The site on this UrcA family protein from Hyphomonadaceae asks an antibody to handle several kinds of chemistry at once. One loop presents positively charged arginines, the strands mix hydrophobic side chains with glutamates, and an alanine-rich stretch offers little besides methyl groups and backbone.

Target sequence: MMFRFAALFAATALAAMPAAASTLFTAELQTPVEETTRIAAYDAIWICEADTCEAVLNRRTATVRVCKRVVEELGPINAFGTTSDPLTEDEITECNASLN

Starting antibody Fv: VH: EVQLVESGGGLVQPGGSLRLSCAASGFTFSSYWMNWVRQAPGKGLEWVGEIEDKANDYTTHYAESVKGRFTISRDDSKNSLYLQMNSLKTEDTAVYYCAREVSKFDSNGNLPKGLDPWGQGTTVTVSS VL: DIVMTQTPLSLSVTPGQPASISCKSSQSLLAIIGITFLNWVLQKPGQSPQRLIYEASNRASGVPDRFSGSGSGTDFTLKISRVEAEDVGVYYCMQVLDPFTFGQGTKLEIK

Modelled complex:
């Protein structure tokens, strides 16, 4: 039963892609994009419009380490984090320093 | 059947401490982020805090109203969530719910992010 | 924190008639990634809360199709096409960005 229903449910799950997404992260670019842009960074796809980029990450906490990996691909930023846990101004400065 | 059962509520004096428990069953507890939400008598719902999974080092986040006084923890081997409440105030009087956070994309590309299910609640009364 | 404002706070409805509850957020809940981070939650008398709607318009499992949600920015609506006695309770909108916040609740009663 489970063996045969697993095969049938596998057919219904062919449209499914597992996704590990937990919290919306936002980055504010120093240099805006001119049109909607998709950028791979920190094992996620960031969607950028104007000066704002967003991705869903499998974490809730924003850290300077995560920020540094993201700016390697996004470029320098003015803000980074989640609604409840944005990086401080000092942390943003530290994050961008990795680009020098 | 997915179930969450809170316990440990009771009457406590201001400045006191209390530890709530939430027993989980019917799902892989260790794979989910868990939340505490409270409801003061005759009032609406207020998020208290959350704890992430092991892959995120069990990181916790708290509402400003409880930060520094409340500590959320979990024991994945016991399928249990805990809320340690210290320095209790009369405004902490509430029914406390544990809730499972759903935060992964489903097979249709929807993100059903939110709290589902909720437990039955346990009552905490802080009174002198 | 994102402030969620519900109207009305109380609503008395004749059985079989429609009901509508509005919710407004202090900032947009529509992300650039195309997700709207809004839930509706029902707390029936003497019960714990239960999720009704996610992503502003998607019904949770087991929720009757007389419940429908709409909105995508800062203005959201929950509609019940034909109110039944089992629908009494307090309805909350809830934003699920972070941290989670709730509206004040709308108490639905049968008159």
């Amino acid at each position: 039963m489970m063996f045969r229903f697993a095969a049938l449910f596998a057919a219904t799950a062919l449209a499914a892609m597992p996704a590990a997404a937990s919290t919306l992260f936002t980055a504010e670019l120093q240099t805006p994009v001119e049109e909607t842009t998709r950028i791979a960074a920190y094992d996620a796809i960031w969607i950028c419009e104007a000066d704002t980029c967003e991705a869903v990450l499998n974490r809730r906490t924003a850290t300077v380490r995560v920020c540094k990996r993201v700016v390697e691909e996004l470029g320098p930023i003015n803000a980074f984090g989640t609604t409840s846990d944005p990086l401080t101004e000092d942390e943003i400065t530290e994050c961008n320093a990795s680009l020098n | 059947e997915v179930q969450l059962v809170e316990s440990g509520g009771g009457l406590v004096q201001p400045g006191g401490s209390l530890r709530l428990s939430c027993a989980a069953s019917g799902f892989t507890f260790s794979s989910y982020w868990m939340n505490w939400v409270r409801q003061a008598p005759g009032k609406g719902l207020e998020w208290v805090g959350e704890i992430e999974d092991k892959a995120n080092d069990y990181t916790t986040h708290y509402a400003e109203s409880v930060k520094g006084r409340f500590t959320i923890s979990r024991d994945d081997s016991k399928n249990s969530l805990y809320l340690q409440m210290n320095s209790l105030k009369t405004e902490d009087t509430a029914v406390y719910y544990c809730a499972r956070e759903v935060s992964k994309f489903d097979s249709n590309g929807n993100l059903p992010k939110g709290l589902d299910p909720w437990g039955q609640g346990t009552t905490v009364t802080v009174s002198s | 924190d994102i402030v969620m404002t519900q109207t009305p706070l109380s609503l008395s409805v004749t059985p079989g008639q429609p009901a509508s509850i509005s919710c407004k957020s202090s900032q947009s809940l529509l992300a650039i990634i195309g997700i709207t981070f809004l839930n509706w939650v029902l707390q029936k008398p003497g019960q714990s809360p239960q999720r009704l709607i996610y992503e502003a318009s998607n019904r949770a499992s087991g929720v009757p199709d007389r419940f429908s949600g709409s909105g995508s920015g800062t203005d959201f609506t929950l509609k019940i096409s034909r109110v039944e006695a089992e629908d009494v309770g307090v309805y909350y909108c809830m934003q699920v960005l972070d941290p989670f916040t709730f509206g004040q609740g709308t108490k639905l009663e049968i008159k």

Binder residues are labelled heavy or light and numbered sequentially along each chain, without an antibody numbering scheme. All structures and outcomes here are computed rather than measured, and real binding may differ.

In the starting model, heavy Glu50, heavy Glu101 and light Asp98 form salt bridges with target Arg60. The light chain's CDR-L1 loop covers the strands around target Leu24 and Ile47, while the heavy chain's CDR-H3 loop meets target Ala21 and Ser22. Each step is made on, and compared with, the parent sequence, meaning the best design so far.

## Step 1: Light position 99

With light P99F, predicted binding is stronger. The proline in CDR-L3 only grazes target Ser84, whereas the phenylalanine lies against target Arg60. Aromatic rings pair well with arginine's flat, charged end, which may explain the gain.

Nearby contacts shift too. Light Asp98 loses its salt bridge to target Arg60 and its hydrogen bond to Thr82, but picks up Thr83. Heavy His61 loses a hydrogen bond to target Thr61, and heavy Ser103 gains one to the backbone of target Ser22. The substitution is carried forward.

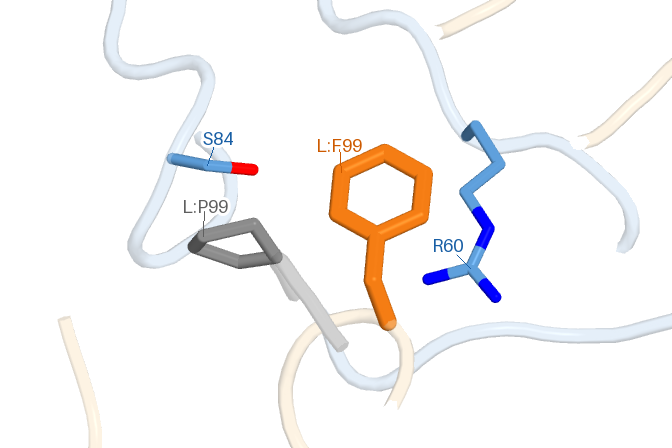
Light P99F is shown with target Arg60 and Ser84, the old side chain in gray, the new one in orange and the target's residues in blue. Only one of the repeated predictions is pictured each time, with dashes for its possible hydrogen bonds; the text counts only contacts that most of the models share.

## Step 2: Heavy position 32

Heavy Y32F is predicted to be neutral. The CDR-H1 tyrosine has no consistent contact with the target, and the phenylalanine merely brushes target Ala20. The hydroxyl seems to contribute little, and the parent sequence keeps its tyrosine.

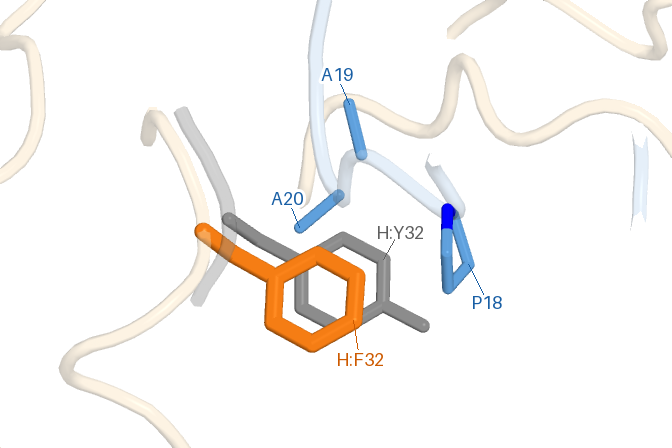
Heavy Y32F appears beside target Pro18, Ala19 and Ala20.

## Step 3: Light position 33

Light I33V makes predicted binding weaker. Like isoleucine, valine at this CDR-L1 position touches target Leu24, Ile47 and Glu54, and its backbone hydrogen bonds to Glu54. The unchanged partners do not explain the loss, although valine, one carbon smaller, may fill this hydrophobic patch less snugly. Isoleucine stays.

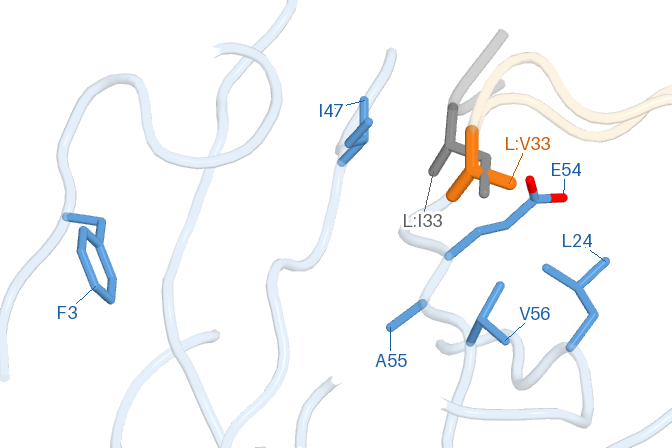
Light I33V is drawn with target residues including Leu24, Ile47 and Glu54.

## Step 4: Light position 32

Next door, light I32N is predicted to be deleterious. Isoleucine lies across target Ile47, Glu49, Thr52 and Glu54. Asparagine retains only Glu54, including the hydrogen bond from its own backbone. Light Ile33 also loses its backbone bond to that glutamate, while light Asp98 gains a bond to the backbone of target Ser84.

Even glutamate and threonine have nonpolar carbons, and isoleucine probably covers them better than a short amide can. The substitution is dropped.

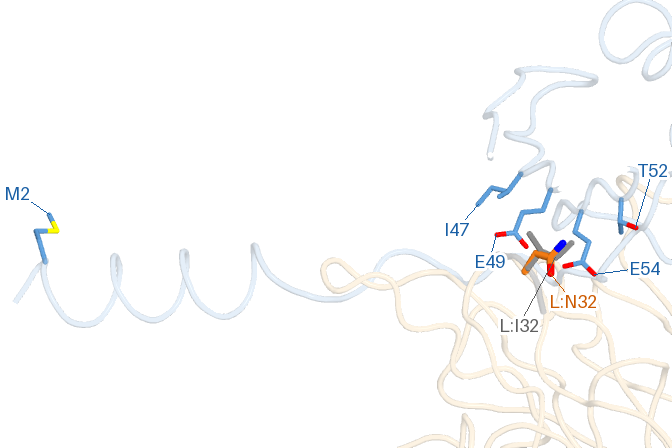
Light I32N is shown near target Ile47, Glu49, Thr52 and Glu54.

## Step 5: Heavy position 103 and light position 100

For heavy S103L + light F100Q, predicted binding is weaker. In CDR-H3, heavy Ser103 rests against target Ala21 and Ser22 and hydrogen bonds with the latter. Leucine keeps both neighbors but loses the hydrogen bonding. In CDR-L3, light position 100 only skims target Arg60 with either side chain. Leucine may be too bulky, but the two substitutions cannot be judged separately, and neither is kept.

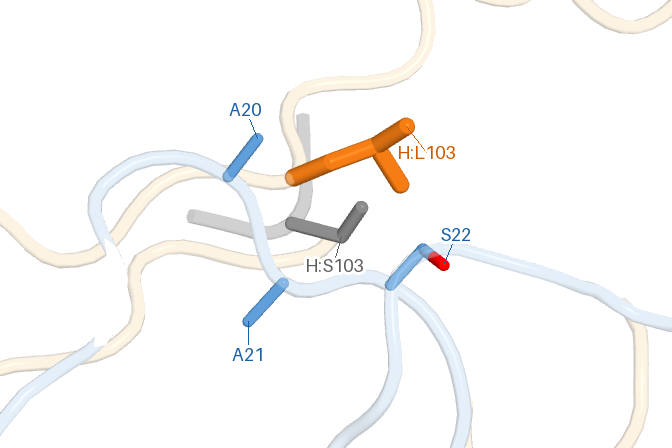
Heavy S103L appears with target Ala20, Ala21 and Ser22.

## Step 6: Heavy position 31

Heavy S31D is predicted to be beneficial. The CDR-H1 serine makes only glancing contact with target Ala20, while aspartate settles against target Ala19. No salt bridge appears, so a closer fit to the alanine-rich stretch is a likelier explanation than charge pairing. Aspartate joins the parent sequence.

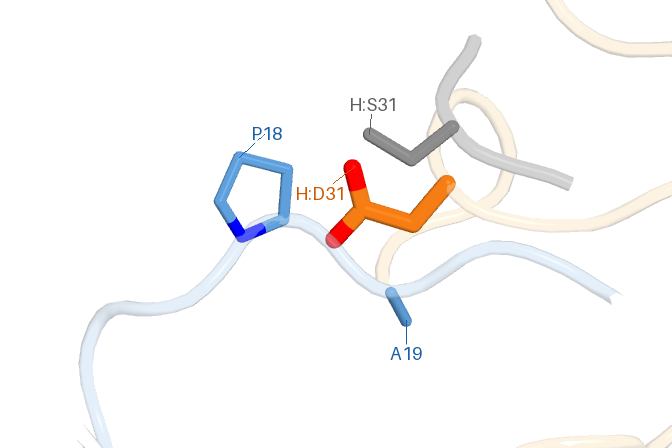
Heavy S31D is drawn beside target Pro18 and Ala19.

## Step 7: Heavy position 103

With heavy S103W, predicted binding is weaker. Tryptophan reaches target Pro18 and Ala20 in addition to Ala21 and Ser22, but gives up serine's hydrogen bonds with Ser22. As with leucine, bulk may prevent the loop from taking up a good hydrogen bonding position, and touching more of the target does not make up the difference. The parent sequence is unchanged.

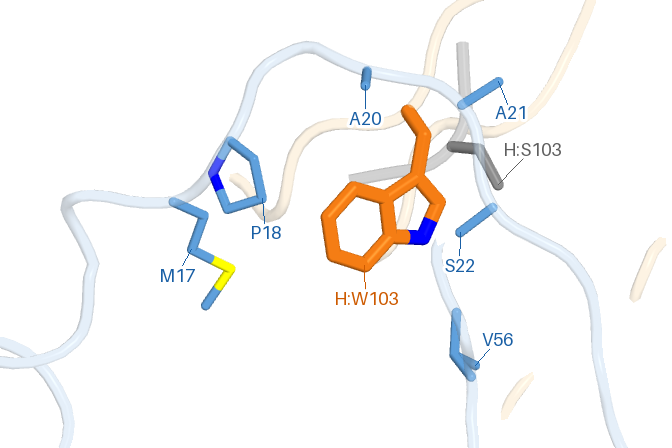
Heavy S103W is shown with target residues including Pro18, Ala20, Ala21 and Ser22.

## Step 8: Light position 32

The substitution light I32Q is predicted to be deleterious. Being longer than asparagine, glutamine preserves contact with target Glu49, Thr52 and Glu54, and it adds hydrogen bonds to the backbones of target Ile47 and Thr52. However, the hydrophobic contact with Ile47 disappears, as does the bond from the heavy Ser103 backbone to target Ser22.

A polar group must shed water to enter an interface, so new hydrogen bonds need not bring a net gain. Both amides point to a preference for a nonpolar side chain here, and isoleucine remains.

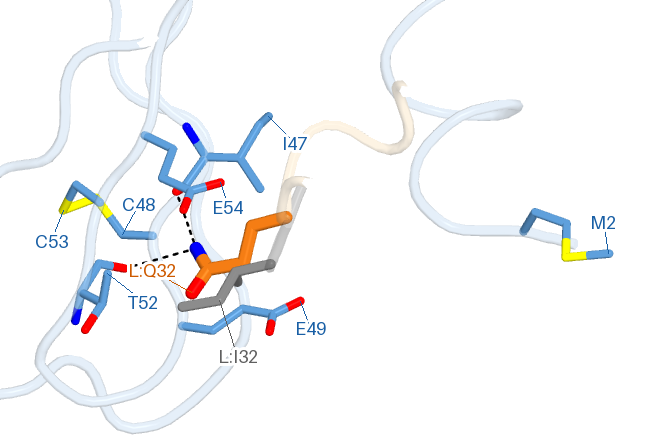
Light I32Q appears among target residues including Ile47, Glu49, Thr52 and Glu54.

## Step 9: Heavy position 104 and light position 31

Heavy K104W + light A31Y gives weaker predicted binding. In CDR-H3, tryptophan keeps lysine's contact with target Ala19 and adds Ala20. In CDR-L1, tyrosine keeps alanine's contact with target Leu24 and adds Glu54, while light Ile32 now reaches target Cys48. These added contacts do not account for the loss. Either large ring could strain the fit, and the pair is discarded.

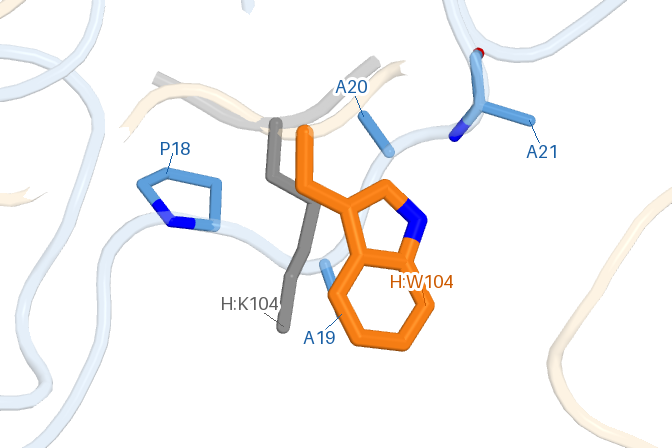
Heavy K104W is drawn alongside target Pro18 through Ala21.

## Step 10: Light position 55

Light E55D leaves predicted binding about the same. The substitution shortens a CDR-L2 side chain while preserving its charge, and neither version engages the target consistently in this comparison. Glutamate is retained.

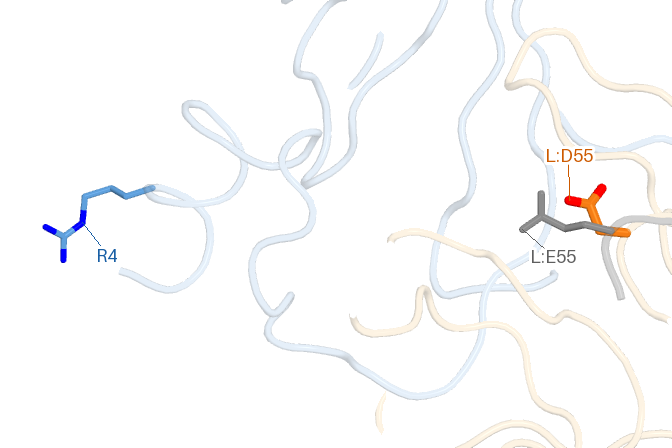
Light E55D is shown with target Arg4.

## Step 11: Heavy positions 104 and 107

Together, heavy K104S + S107A are predicted to be neutral. Serine at heavy position 104 replaces lysine's contact with target Ala19 by a hydrogen bond to that residue's backbone, perhaps an even trade. Heavy position 107, also in CDR-H3, has no lasting target contact before or after. Light Asp98 no longer rests against target Ser84. Neither substitution is adopted.

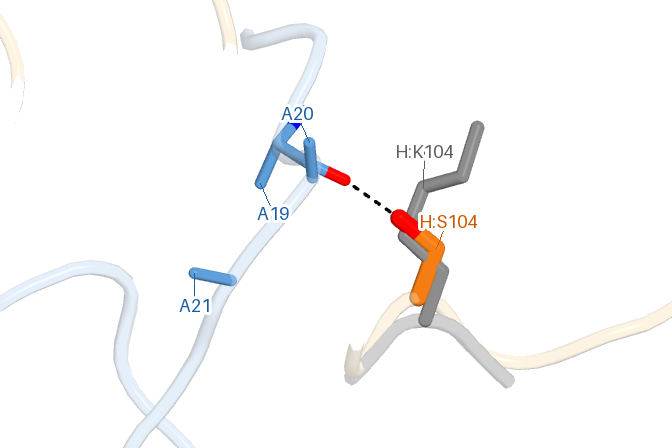
Heavy K104S appears next to target Ala19, Ala20 and Ala21.

## Step 12: Heavy position 104

After heavy K104F, predicted binding is essentially unchanged. Phenylalanine touches target Ala20 where lysine touches Ala19. Charged, small polar and aromatic residues have now fared similarly here, suggesting that these alanines demand no particular chemistry of this side chain. Lysine stays in the parent sequence.

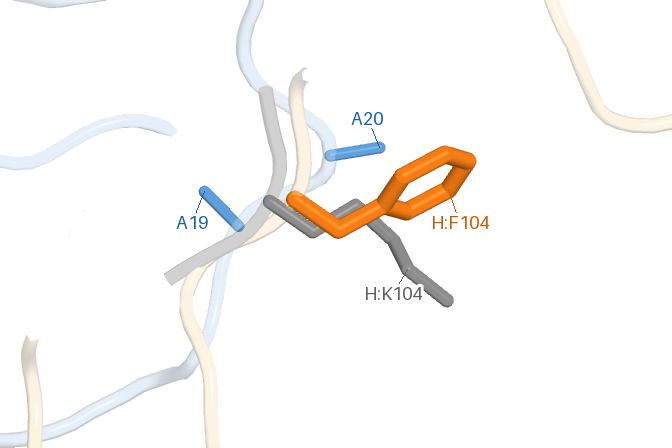
Heavy K104F is drawn with target Ala19 and Ala20.

## Step 13: Heavy position 105

Heavy F105L is predicted to be neutral. In the current parent sequence, this CDR-H3 phenylalanine sits against target Phe5 and Val56. Leucine meets target Leu14 and Met17 instead, and the heavy Ser103 backbone loses its bond to target Ser22. One set of hydrophobic partners appears to serve about as well as the other. Leucine is not carried forward.

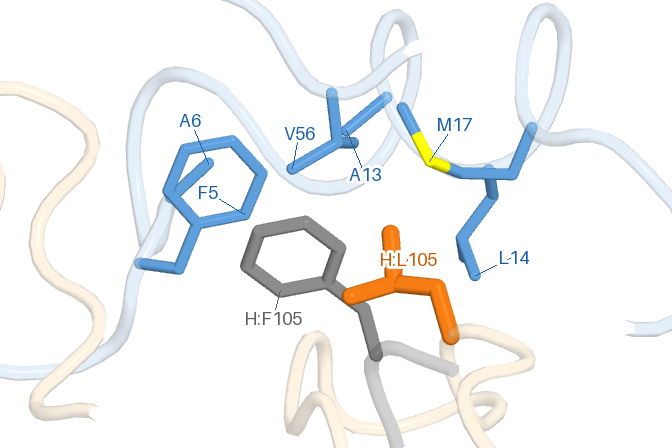
Heavy F105L is shown with target residues including Phe5, Leu14, Met17 and Val56.

## Step 14: Heavy positions 103 and 105

With heavy S103G + F105Y, predicted binding is stronger. Glycine gives up serine's close fit against target Ala21 and Ser22 and the bond to the Ser22 backbone. Its own backbone still bonds to Ser22 and now also to the backbone of target Ala20. Tyrosine keeps the contact with target Val56 but loses Phe5.

Glycine's small size and flexibility may let the two backbones pair, which would fit the losses seen with leucine and tryptophan. Since neither substitution is tested alone, the credit belongs to the pair, and both enter the parent sequence.

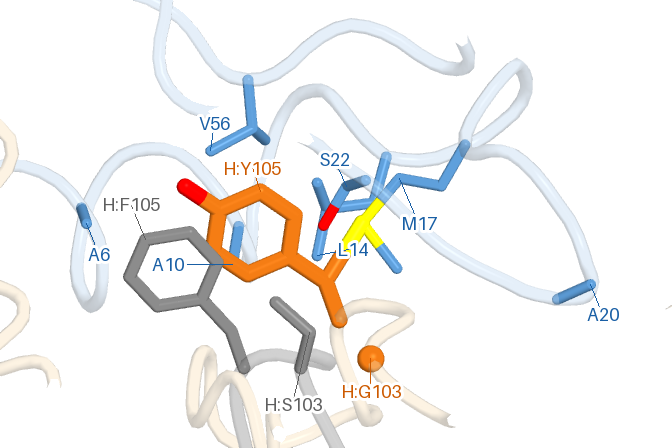
Heavy S103G + F105Y appears with target residues including Ala20, Ser22 and Val56.

## Step 15: Heavy position 109 and light position 100

Heavy G109A + light F100L is predicted to be strongly deleterious. Heavy Gly109 in CDR-H3 only brushes target Arg4, and light Phe100 does the same with target Arg60. Both faint contacts vanish, while heavy His61 regains its hydrogen bond to target Thr61.

Such small changes do not explain so large a loss. The glycine may permit a particular loop shape, or the phenylalanine may support the junction of the heavy and light chains. Both steps that replace light Phe100 lose ground, but neither isolates it. The parent sequence stands.

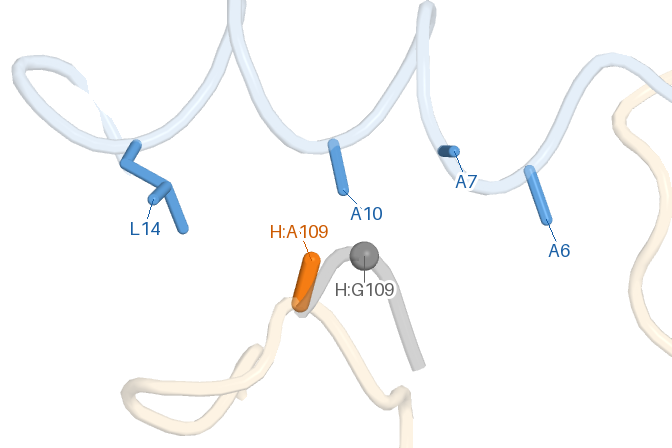
Heavy G109A is drawn with target Ala6, Ala7, Ala10 and Leu14.

## Step 16: Light position 31

For light A31S, predicted binding holds level. Serine touches target Leu24 just as alanine does, plausibly because they are similar in size. Elsewhere, heavy Leu111 gains contact with target Val56, and light Ile33 loses its backbone bond to target Glu54. Alanine is kept.

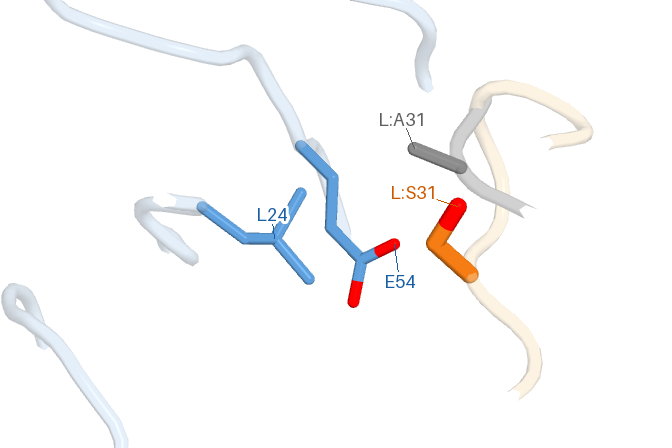
Light A31S is shown beside target Leu24 and Glu54.

## The resulting design

The best design is the one from step 14, carrying heavy S31D + S103G + F105Y and light P99F. Its predicted binding is far stronger than that of the starting antibody, and its interface is modelled with confidence.

Final sequence: VH: EVQLVESGGGLVQPGGSLRLSCAASGFTFSDYWMNWVRQAPGKGLEWVGEIEDKANDYTTHYAESVKGRFTISRDDSKNSLYLQMNSLKTEDTAVYYCAREVGKYDSNGNLPKGLDPWGQGTTVTVSS VL: DIVMTQTPLSLSVTPGQPASISCKSSQSLLAIIGITFLNWVLQKPGQSPQRLIYEASNRASGVPDRFSGSGSGTDFTLKISRVEAEDVGVYYCMQVLDFFTFGQGTKLEIK

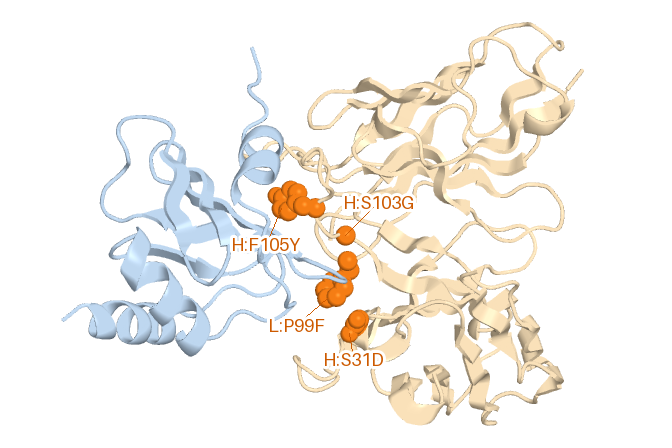
The whole final complex is shown with the target in pale blue, the binder in pale orange and the side chains that differ from the start as orange spheres.

## What this target wants

Around target Arg60, the predictions favor acids combined with aromatic rings. Heavy Glu50 and Glu101 supply salt bridges, heavy Glu52 bonds to the arginine's backbone, and heavy Trp33, heavy His61 and light Phe99 lie against it. Of these, only light Phe99 is tested by substitution.

On the strands around target Leu24 and Ile47, they favor isoleucine at light positions 32 and 33, with backbone hydrogen bonds to target Glu54. Light Phe37, light Leu97 and a small residue at light position 31 complete the cover of target Leu24.

Along the alanine-rich stretch, they favor aspartate at heavy position 31 and glycine at heavy position 103, the latter paired with heavy Tyr105 against target Val56. Heavy position 104 appears more permissive.

The changes to avoid, by these predictions, are amides at light position 32, shortening light Ile33 to valine, and bulk at heavy position 103. Heavy Gly109 and light Phe100 are safest left alone, and large rings at both heavy position 104 and light position 31 are disfavored, though that evidence comes only from paired substitutions.